Designing a Minibinder for Competence Protein ComK

The starting design is an 87-residue minibinder that lays one strand alongside the C-terminal strand of competence protein ComK from Bacillus aquiflavi. Structures and outcomes here are all computed, with binding changes reflecting how favorably each variant's modelled interface is judged.

Target: MVVKENYLISTSTMGLKEALHPEYETIIYDQKGTYYSKKKAVDLLNEACILKDGADYSGKVKAIRTVLEYTKKTPLIISLQESIYTFPTKSPDHFDCRWVFPQHIYKYDDKNGKNRVIFNNGEQFDINCSPYTFRKQWYRSSHCIIYYSKPSKIQIVVKE

Starting design: QKPKPDDPTIRIVLHKSKIPGRETIKASIYLIKDNNVRPLSSFDADDLEKLFADFKPDDYDDGDLEDILAAVLFAIQQVRQFLKEKQ

Folding the sequences together gives this model.
Amino acid sequence: MVVKENYLISTSTMGLKEALHPEYETIIYDQKGTYYSKKKAVDLLNEACILKDGADYSGKVKAIRTVLEYTKKTPLIISLQESIYTFPTKSPDHFDCRWVFPQHIYKYDDKNGKNRVIFNNGEQFDINCSPYTFRKQWYRSSHCIIYYSKPSKIQIVVKE
Amino acid sequence: QKPKPDDPTIRIVLHKSKIPGRETIKASIYLIKDNNVRPLSSFDADDLEKLFADFKPDDYDDGDLEDILAAVLFAIQQVRQFLKEKQ
């Protein structure tokens, strides 16, 4: 068990999950390893929002709700400059709300009774919402980061 | 006003993916800005199709949404064409 007392969400953060432990609140799935934190997932997110983008979690959620009308399970952009963004699997006030960082998704596997993400580094992350909800949240979060990136054009490339 | 050296561009790359037990087409989404290429997300063909089967335009702002819709629908069409040509 590796404990991180001052973990800061970064481009290497892949997922946040409830620890269900007497001393720890959150299991952090990072490209470099799996860590435990005494901080709740929302507190980790809030600290990262403040340090990386200068606006707190609540302000960022309110902005997305106002602009894009995603009022439940609202996706979060932690850093626009670094393209760090995430979505919750459930309402953030639920003890088992999990957060997925779409940049790290290699595959979503919902076949044969499975419901899990496989990250680019091979780690598996169990999903606790319906496949419909997961795909909807995945789209909504991708829409958020694309919308706020203000692209001037979209290119499609076919590669063999 | 002269050049914005890198106007932000969304690039969607369609490529063959090797997934255990089954090969499929994958759409990888990148942000290109200031000479950086940054991965944003990726979807396989089934996820793109399921995503757009349930899409409701009224749930989203229409300007940037139309560009995203065009890109993803085009990606789905490319995936279908690619799979058809492999037979």

In the first strand of the binder, Ile10, Ile12 and Leu14 make backbone hydrogen bonds with the target from Lys153 to Lys159. The third strand and the helices cover a target helix bearing Trp138, Tyr139 and Ile146, while binder Asp44 and Asp47 pair with target Lys107 and Arg135. Each step mutates the best design so far, called the parent.

Carrying leucine in place of Ile10, isoleucine in place of Leu31, phenylalanine in place of Leu69 and threonine in place of Val79, the binder forms a stronger predicted interaction than the starting design. Leu10 trades target Ile146 for Ile154, Ile31 adds target Pro151, and Phe69 reaches target Tyr139 where leucine had no lasting contact. Thr79 makes none. Better nonpolar coverage may explain the gain, and all four mutations are kept.

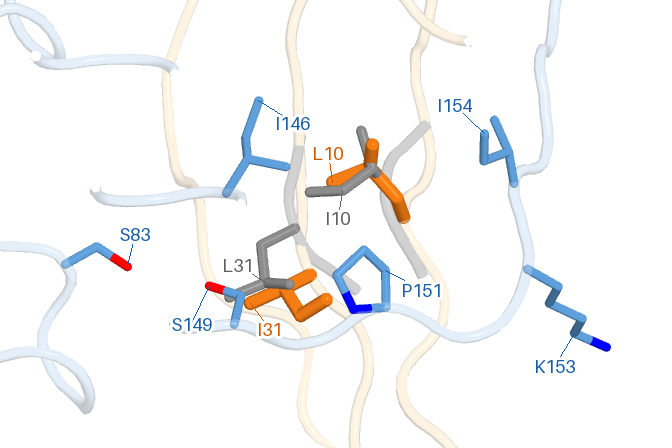
Leucine in place of Ile10 and isoleucine in place of Leu31 near target Pro151 and Ile154, with old side chains gray, new ones orange and target residues blue. Here and below, any dashes link polar atoms that lie close in one sampled model; the text counts only contacts that most of the models share.

If alanine in place of Ile12 and phenylalanine in place of Leu40 are tested, they should come out behind the parent. Ala12 preserves the strand pairing but loses target Ile156. Phe40 gains target Tyr85, Ile145 and Ile146, while neighboring binder residues lose contacts. Either a gap beside the strand or crowding by the ring could be responsible.

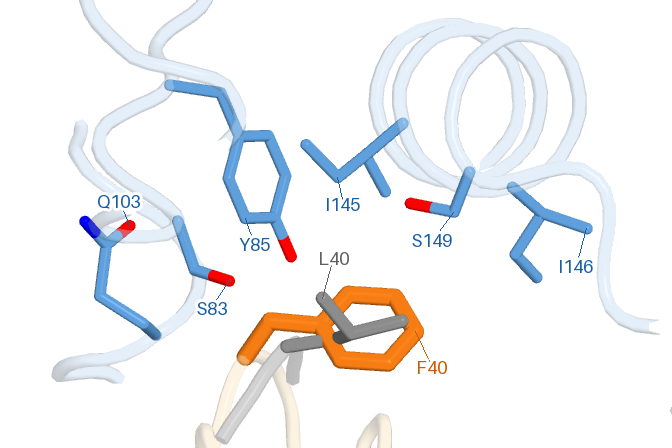
Phenylalanine in place of Leu40, with target Tyr85, Ile145 and Ile146.

Binding with valine in place of Thr9 and methionine in place of Tyr60 is predicted to be on par with the parent's. Valine, similar in shape to threonine, rests against the same target Lys153 and Gln155. Tyr60 only grazed the target, so methionine has little to lose. The parent stays, as it does after any tie.

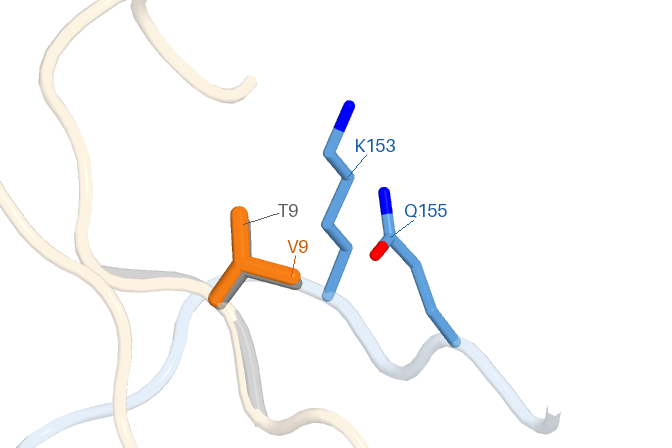
Valine in place of Thr9, with target Lys153 and Gln155.

With methionine in place of Arg11 and glutamate in place of Asp54, the modelled interaction matches the parent's. A hydrogen bond to target Gln155 and a salt bridge to target Arg135 both disappear. Neither seems essential, perhaps because water competes for such polar partners.

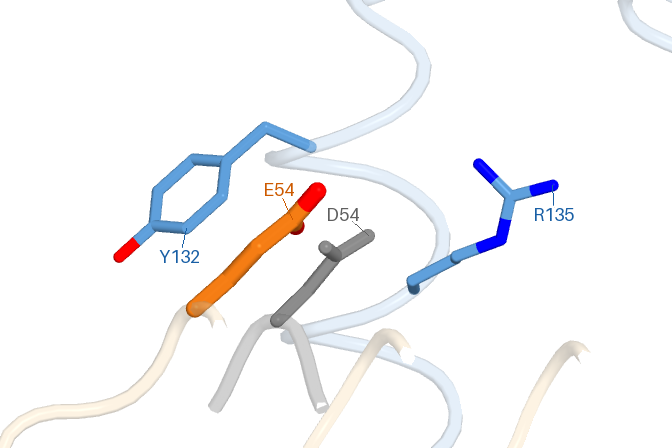
Glutamate in place of Asp54, with target Tyr132 and Arg135.

The next step puts valine in place of Thr9, lysine in place of Arg22, aspartate in place of Lys50 and serine in place of Leu65, and should come out level with the parent. Asp50 turns a like-charge encounter with target Arg135 into a salt bridge, and Lys22 withdraws from target Lys107. Ser65 retains target His143 and adds Tyr139. The improved charge matching brings no evident net benefit.

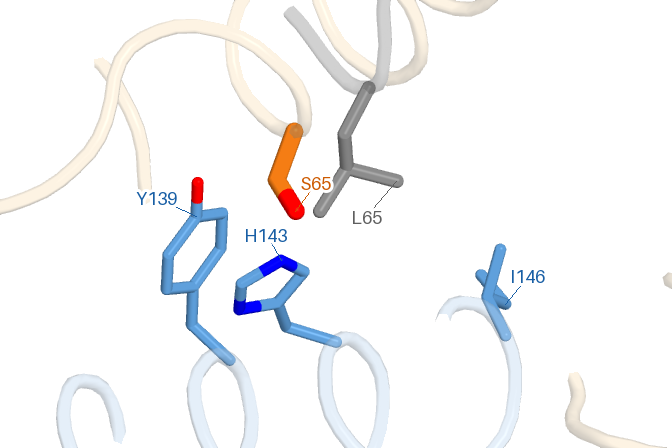
Serine in place of Leu65, with target Tyr139 and His143.

Binding with valine in place of Thr9, glutamate in place of both Ile19 and Arg22, and aspartate in place of Lys50 is expected to equal the parent's. Glu19 hydrogen bonds to target Tyr106, which isoleucine lay against. Glu22 and Asp50 remove positive charges from a basic patch but find no steady partners. Those repulsions apparently cost little.

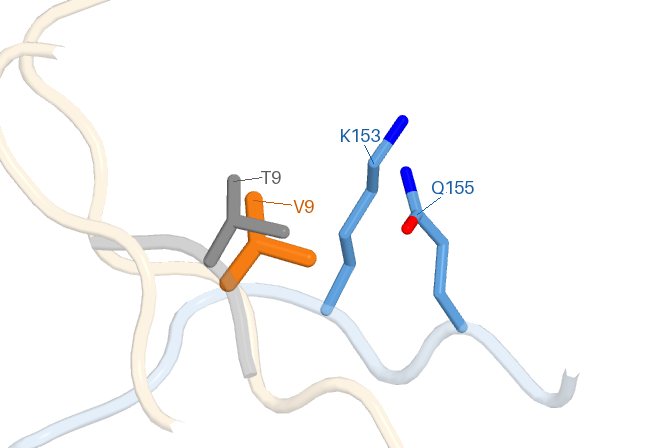
Valine in place of Thr9, beside target Lys153 and Gln155.

Carrying arginine in place of Lys26 and valine in place of Ser41, the binder forms a stronger predicted interaction than the parent. In the second strand, Lys26 bonded to the backbone of target Tyr106. Arginine, with more hydrogen bond donors, also reaches the backbone of Ile105 and leans against Tyr106. Val41 gives up a hydrogen bond to target Tyr85. Arginine is the likelier contributor, though it is not tested alone, and both carry forward.

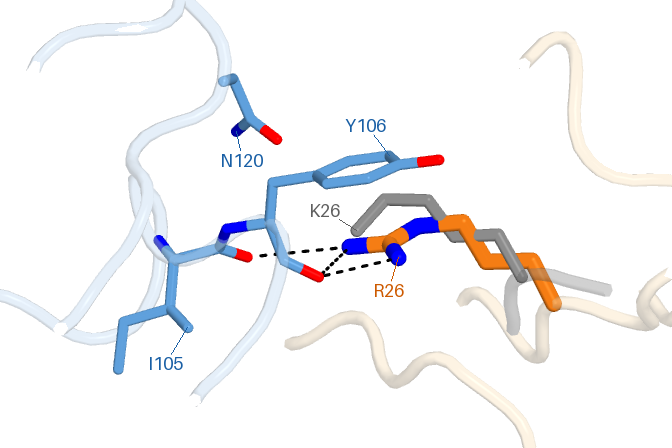
Arginine in place of Lys26, with target Ile105 and Tyr106.

If isoleucine in place of Asp47 and aspartate in place of Lys50 are tested, they should fall far behind the parent. In the first helix, Asp47 touched target Lys107 and Trp138 and hydrogen bonded to the backbone of Tyr108. Isoleucine keeps only Trp138, and Asp50 nearly loses target Arg135. Since Asp50 appeared in two neutral steps, suspicion falls on removing the carboxylate at 47 from these basic surroundings.

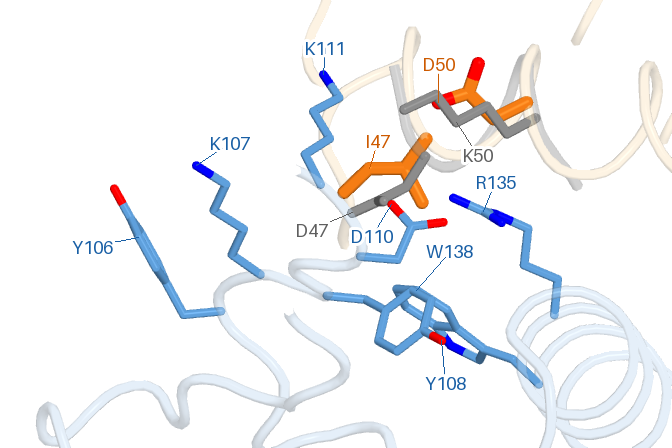
Isoleucine in place of Asp47 and aspartate in place of Lys50, with target Lys107, Tyr108, Arg135 and Trp138.

Binding with methionine in place of Leu14 and histidine in place of Phe82 is predicted to be comparable to the parent's. Met14 loses target Ile156 but keeps Val158 and the backbone bonds, so a flexible nonpolar side chain seems adequate. Binder Phe82 only brushed target Glu160, and histidine has no lasting contact.

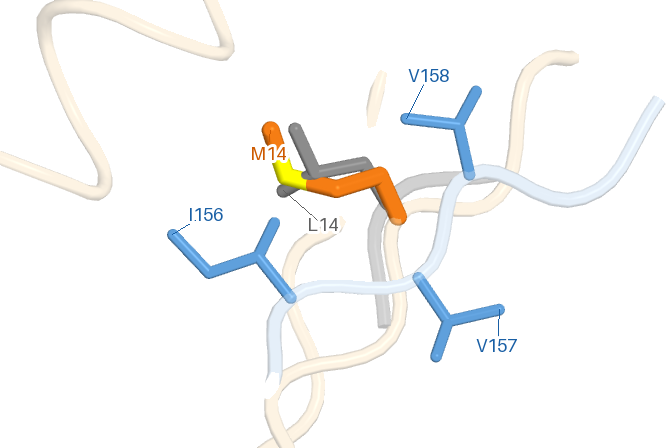
Methionine in place of Leu14, with target Ile156 and Val158.

With methionine in place of Leu10 and phenylalanine in place of Arg38, the modelled interaction is weaker than the parent's. Met10 reproduces leucine's contacts. Phe38, however, cannot make arginine's hydrogen bonds to target Ser83 and the backbone of Leu80, the more visible explanation for the decline.

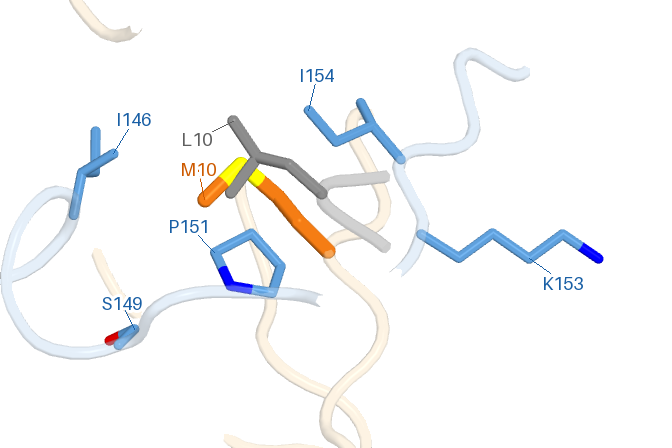
Methionine in place of Leu10, with target Ile146, Pro151 and Ile154.

Proline in place of Ile68, with tyrosine in place of Gln77, should come out far ahead of the parent. At the start of the third helix, Ile68 touched target Ile154, whereas proline nestles against Ile146, Tyr147 and Pro151. Its rigid ring suits a helix's first turn and may steady this nonpolar contact. Binder Lys16 and Lys18 also engage target Lys159 and Glu160. Tyr77 makes no steady contact, but an indirect effect is possible. Both mutations enter the parent.

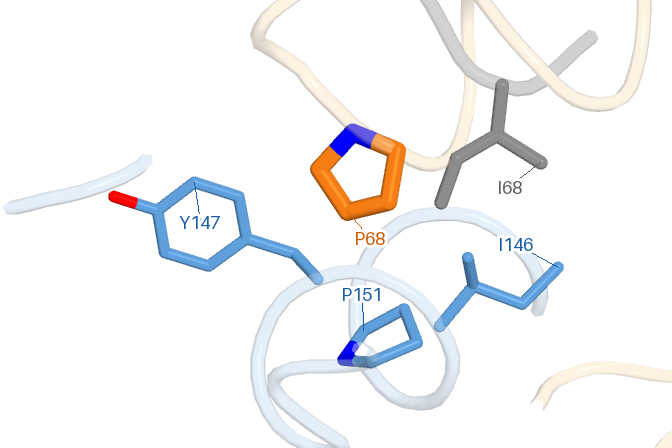
Proline in place of Ile68, with target Ile146, Tyr147 and Pro151 and the old binder overlaid on the new pose.

Binding with isoleucine in place of both Lys50 and Phe69 is predicted to be worse than the parent's. Ile50 still meets target Arg135. Phe69 spanned target Ser142, His143 and Ile146, while isoleucine keeps only His143 of these and adds Tyr139. The broad ring probably covers this helix face better.

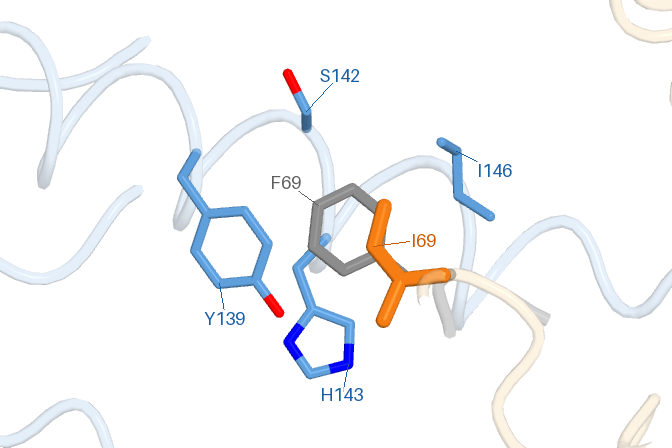
Isoleucine in place of Phe69, with target Tyr139, Ser142, His143 and Ile146.

Carrying asparagine in place of Arg11 and glutamate in place of Ile12, the binder forms a far weaker predicted interaction than the parent. Both positions lose their contacts, including the backbone bonds to target Gln155 and Val157, and the binder shifts its pose. Arg11 was replaceable earlier, so the likelier cause is a charge where isoleucine met nonpolar target Ile156.

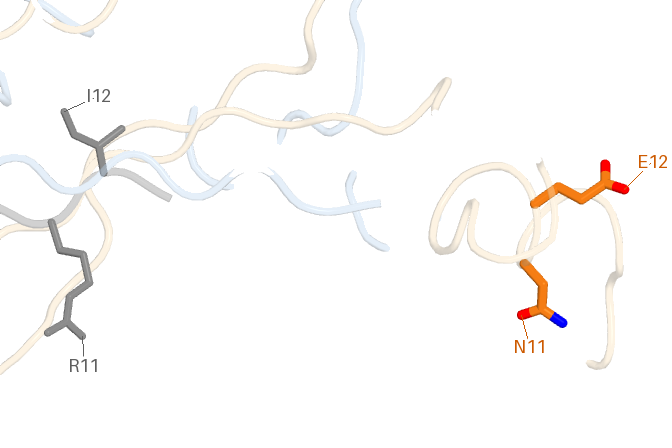
Glutamate in place of Ile12 and asparagine in place of Arg11, with the old binder overlaid on the new pose and no target residue near enough to draw.

If glutamate in place of Lys16 and tyrosine in place of Val41 are tested, they should trail the parent. Glu16 keeps its backbone bond to target Lys159 but loses Glu160, possibly through repulsion. Tyr41 adds target Tyr139 and Ser142 to valine's contact with Trp138, yet binder Arg26 lets go of target Tyr106. The larger ring may gain contacts at the expense of the overall fit.

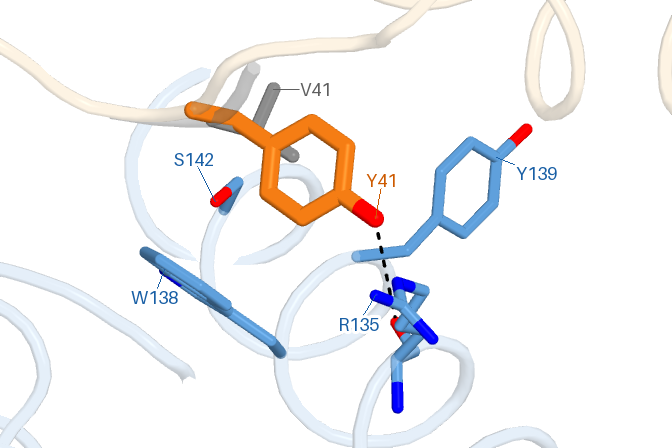
Tyrosine in place of Val41, with target Trp138, Tyr139 and Ser142 and the old binder overlaid on the new pose.

Binding with aspartate in place of Leu14 and threonine in place of Phe69 is expected to be far worse than the parent's. Asp14, charged and poorly suited to a strand, loses target Ile156 and Val158 along with the backbone bonds. Small, polar Thr69 hardly reaches target His143 and Ile146. Two nonpolar contact sites are lost together, and either could dominate.

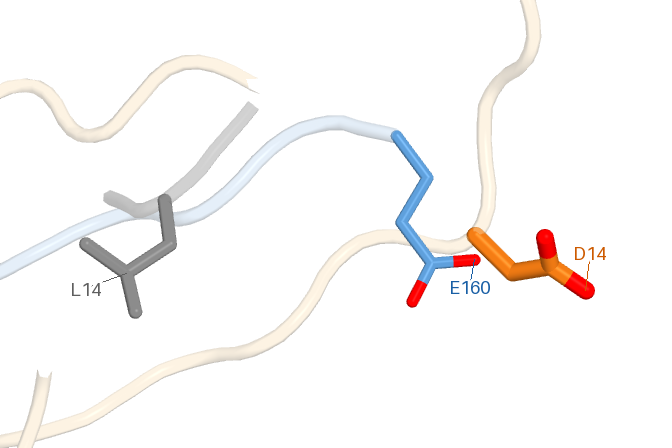
Aspartate in place of Leu14, with target Glu160 and the old binder overlaid on the new pose.

With arginine in place of Leu10, leucine in place of Arg11, methionine in place of Lys50 and valine in place of Ala75, the modelled interaction is far weaker than the parent's. Leu11 trades the bond to target Gln155 for contact with Val157, Met50 stays against target Arg135, and Val75 gains target Ile154 and Ile156. Arg10 preserves the strand pairing but brings a charge against nonpolar target Ile146 and Pro151, plausibly the main cost. Binder Asp44 also loses its salt bridge.

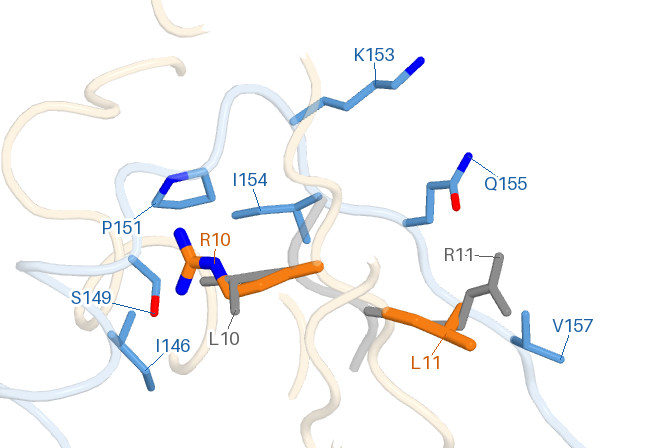
Arginine in place of Leu10 and leucine in place of Arg11, with target Ile146, Pro151, Gln155 and Val157.

Valine in place of Ile29, alanine in place of Arg38, and glycine in place of both Ser42 and Pro68 should together come out behind the parent. Val29 loses target Ile146, Ala38 forfeits hydrogen bonds to target Gln81 and Ser83, and Gly68 largely vacates proline's site. Ser42 had little contact to lose. Every side chain shrinks, so the cost may be shared.

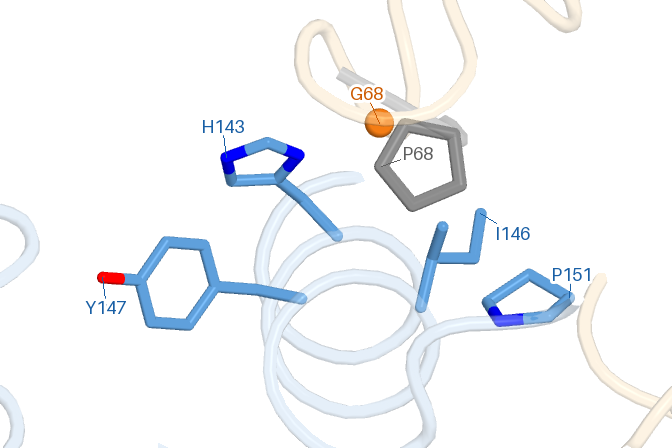
Glycine in place of Pro68, with target Ile146, Tyr147 and Pro151.

Binding with phenylalanine in place of Leu10 and isoleucine in place of Leu14 is predicted to be worse than the parent's. Phe10 gains target Ile146 and Ser149 just as binder Ile29 and Ile31 lose them, suggesting that the ring displaces its neighbors. Ile14 loses target Ile156, but so did the tolerated methionine, so that loss alone is an unlikely explanation.

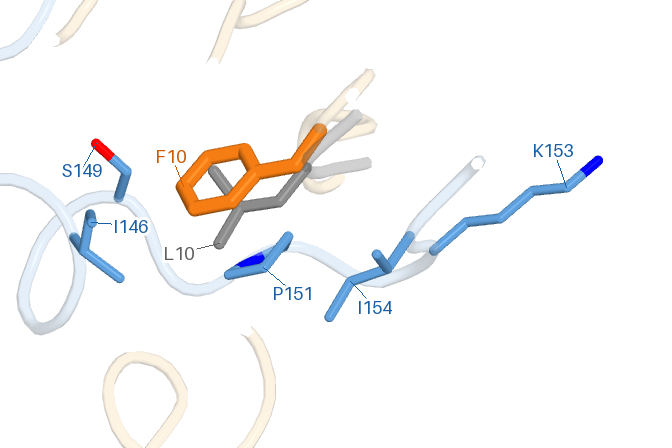
Phenylalanine in place of Leu10, with target Ile146, Ser149 and Pro151.

The best design is the parent established in the eleventh step, predicted with a confident interface to bind far better than the start. It carries Leu10, Arg26, Ile31, Val41, Pro68, Phe69, Tyr77 and Thr79.

Final design: QKPKPDDPTLRIVLHKSKIPGRETIRASIYIIKDNNVRPLVSFDADDLEKLFADFKPDDYDDGDLEDPFAAVLFAIYQTRQFLKEKQ

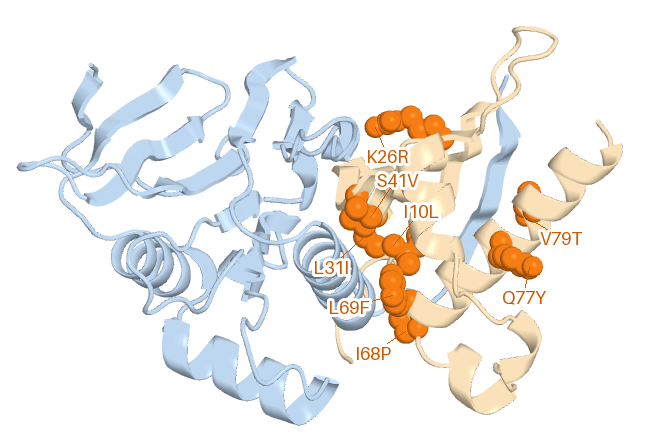
The final complex, with the target pale blue, the binder pale orange and side chains that differ from the start as orange spheres.

For this target, the predictions favor a strand paired with target Lys153 to Lys159 and carrying medium-sized nonpolar side chains: leucine at binder position 10, isoleucine at 12, and leucine or methionine at 14. Against the target helix, they favor proline at 68, an aromatic ring at 69 and modest bulk at 40 and 41. Polar anchoring comes from binder Arg26 and Arg38, which reach target backbone, and Asp47 in the basic patch. Binder positions 9, 22, 54 and 60 appear permissive. Because the mutations came in groups, these assignments are inferences, but the predictions argue against charges at 10, 12 or 14, against oversized rings at 10, 40 or 41, and against removing the polar anchors.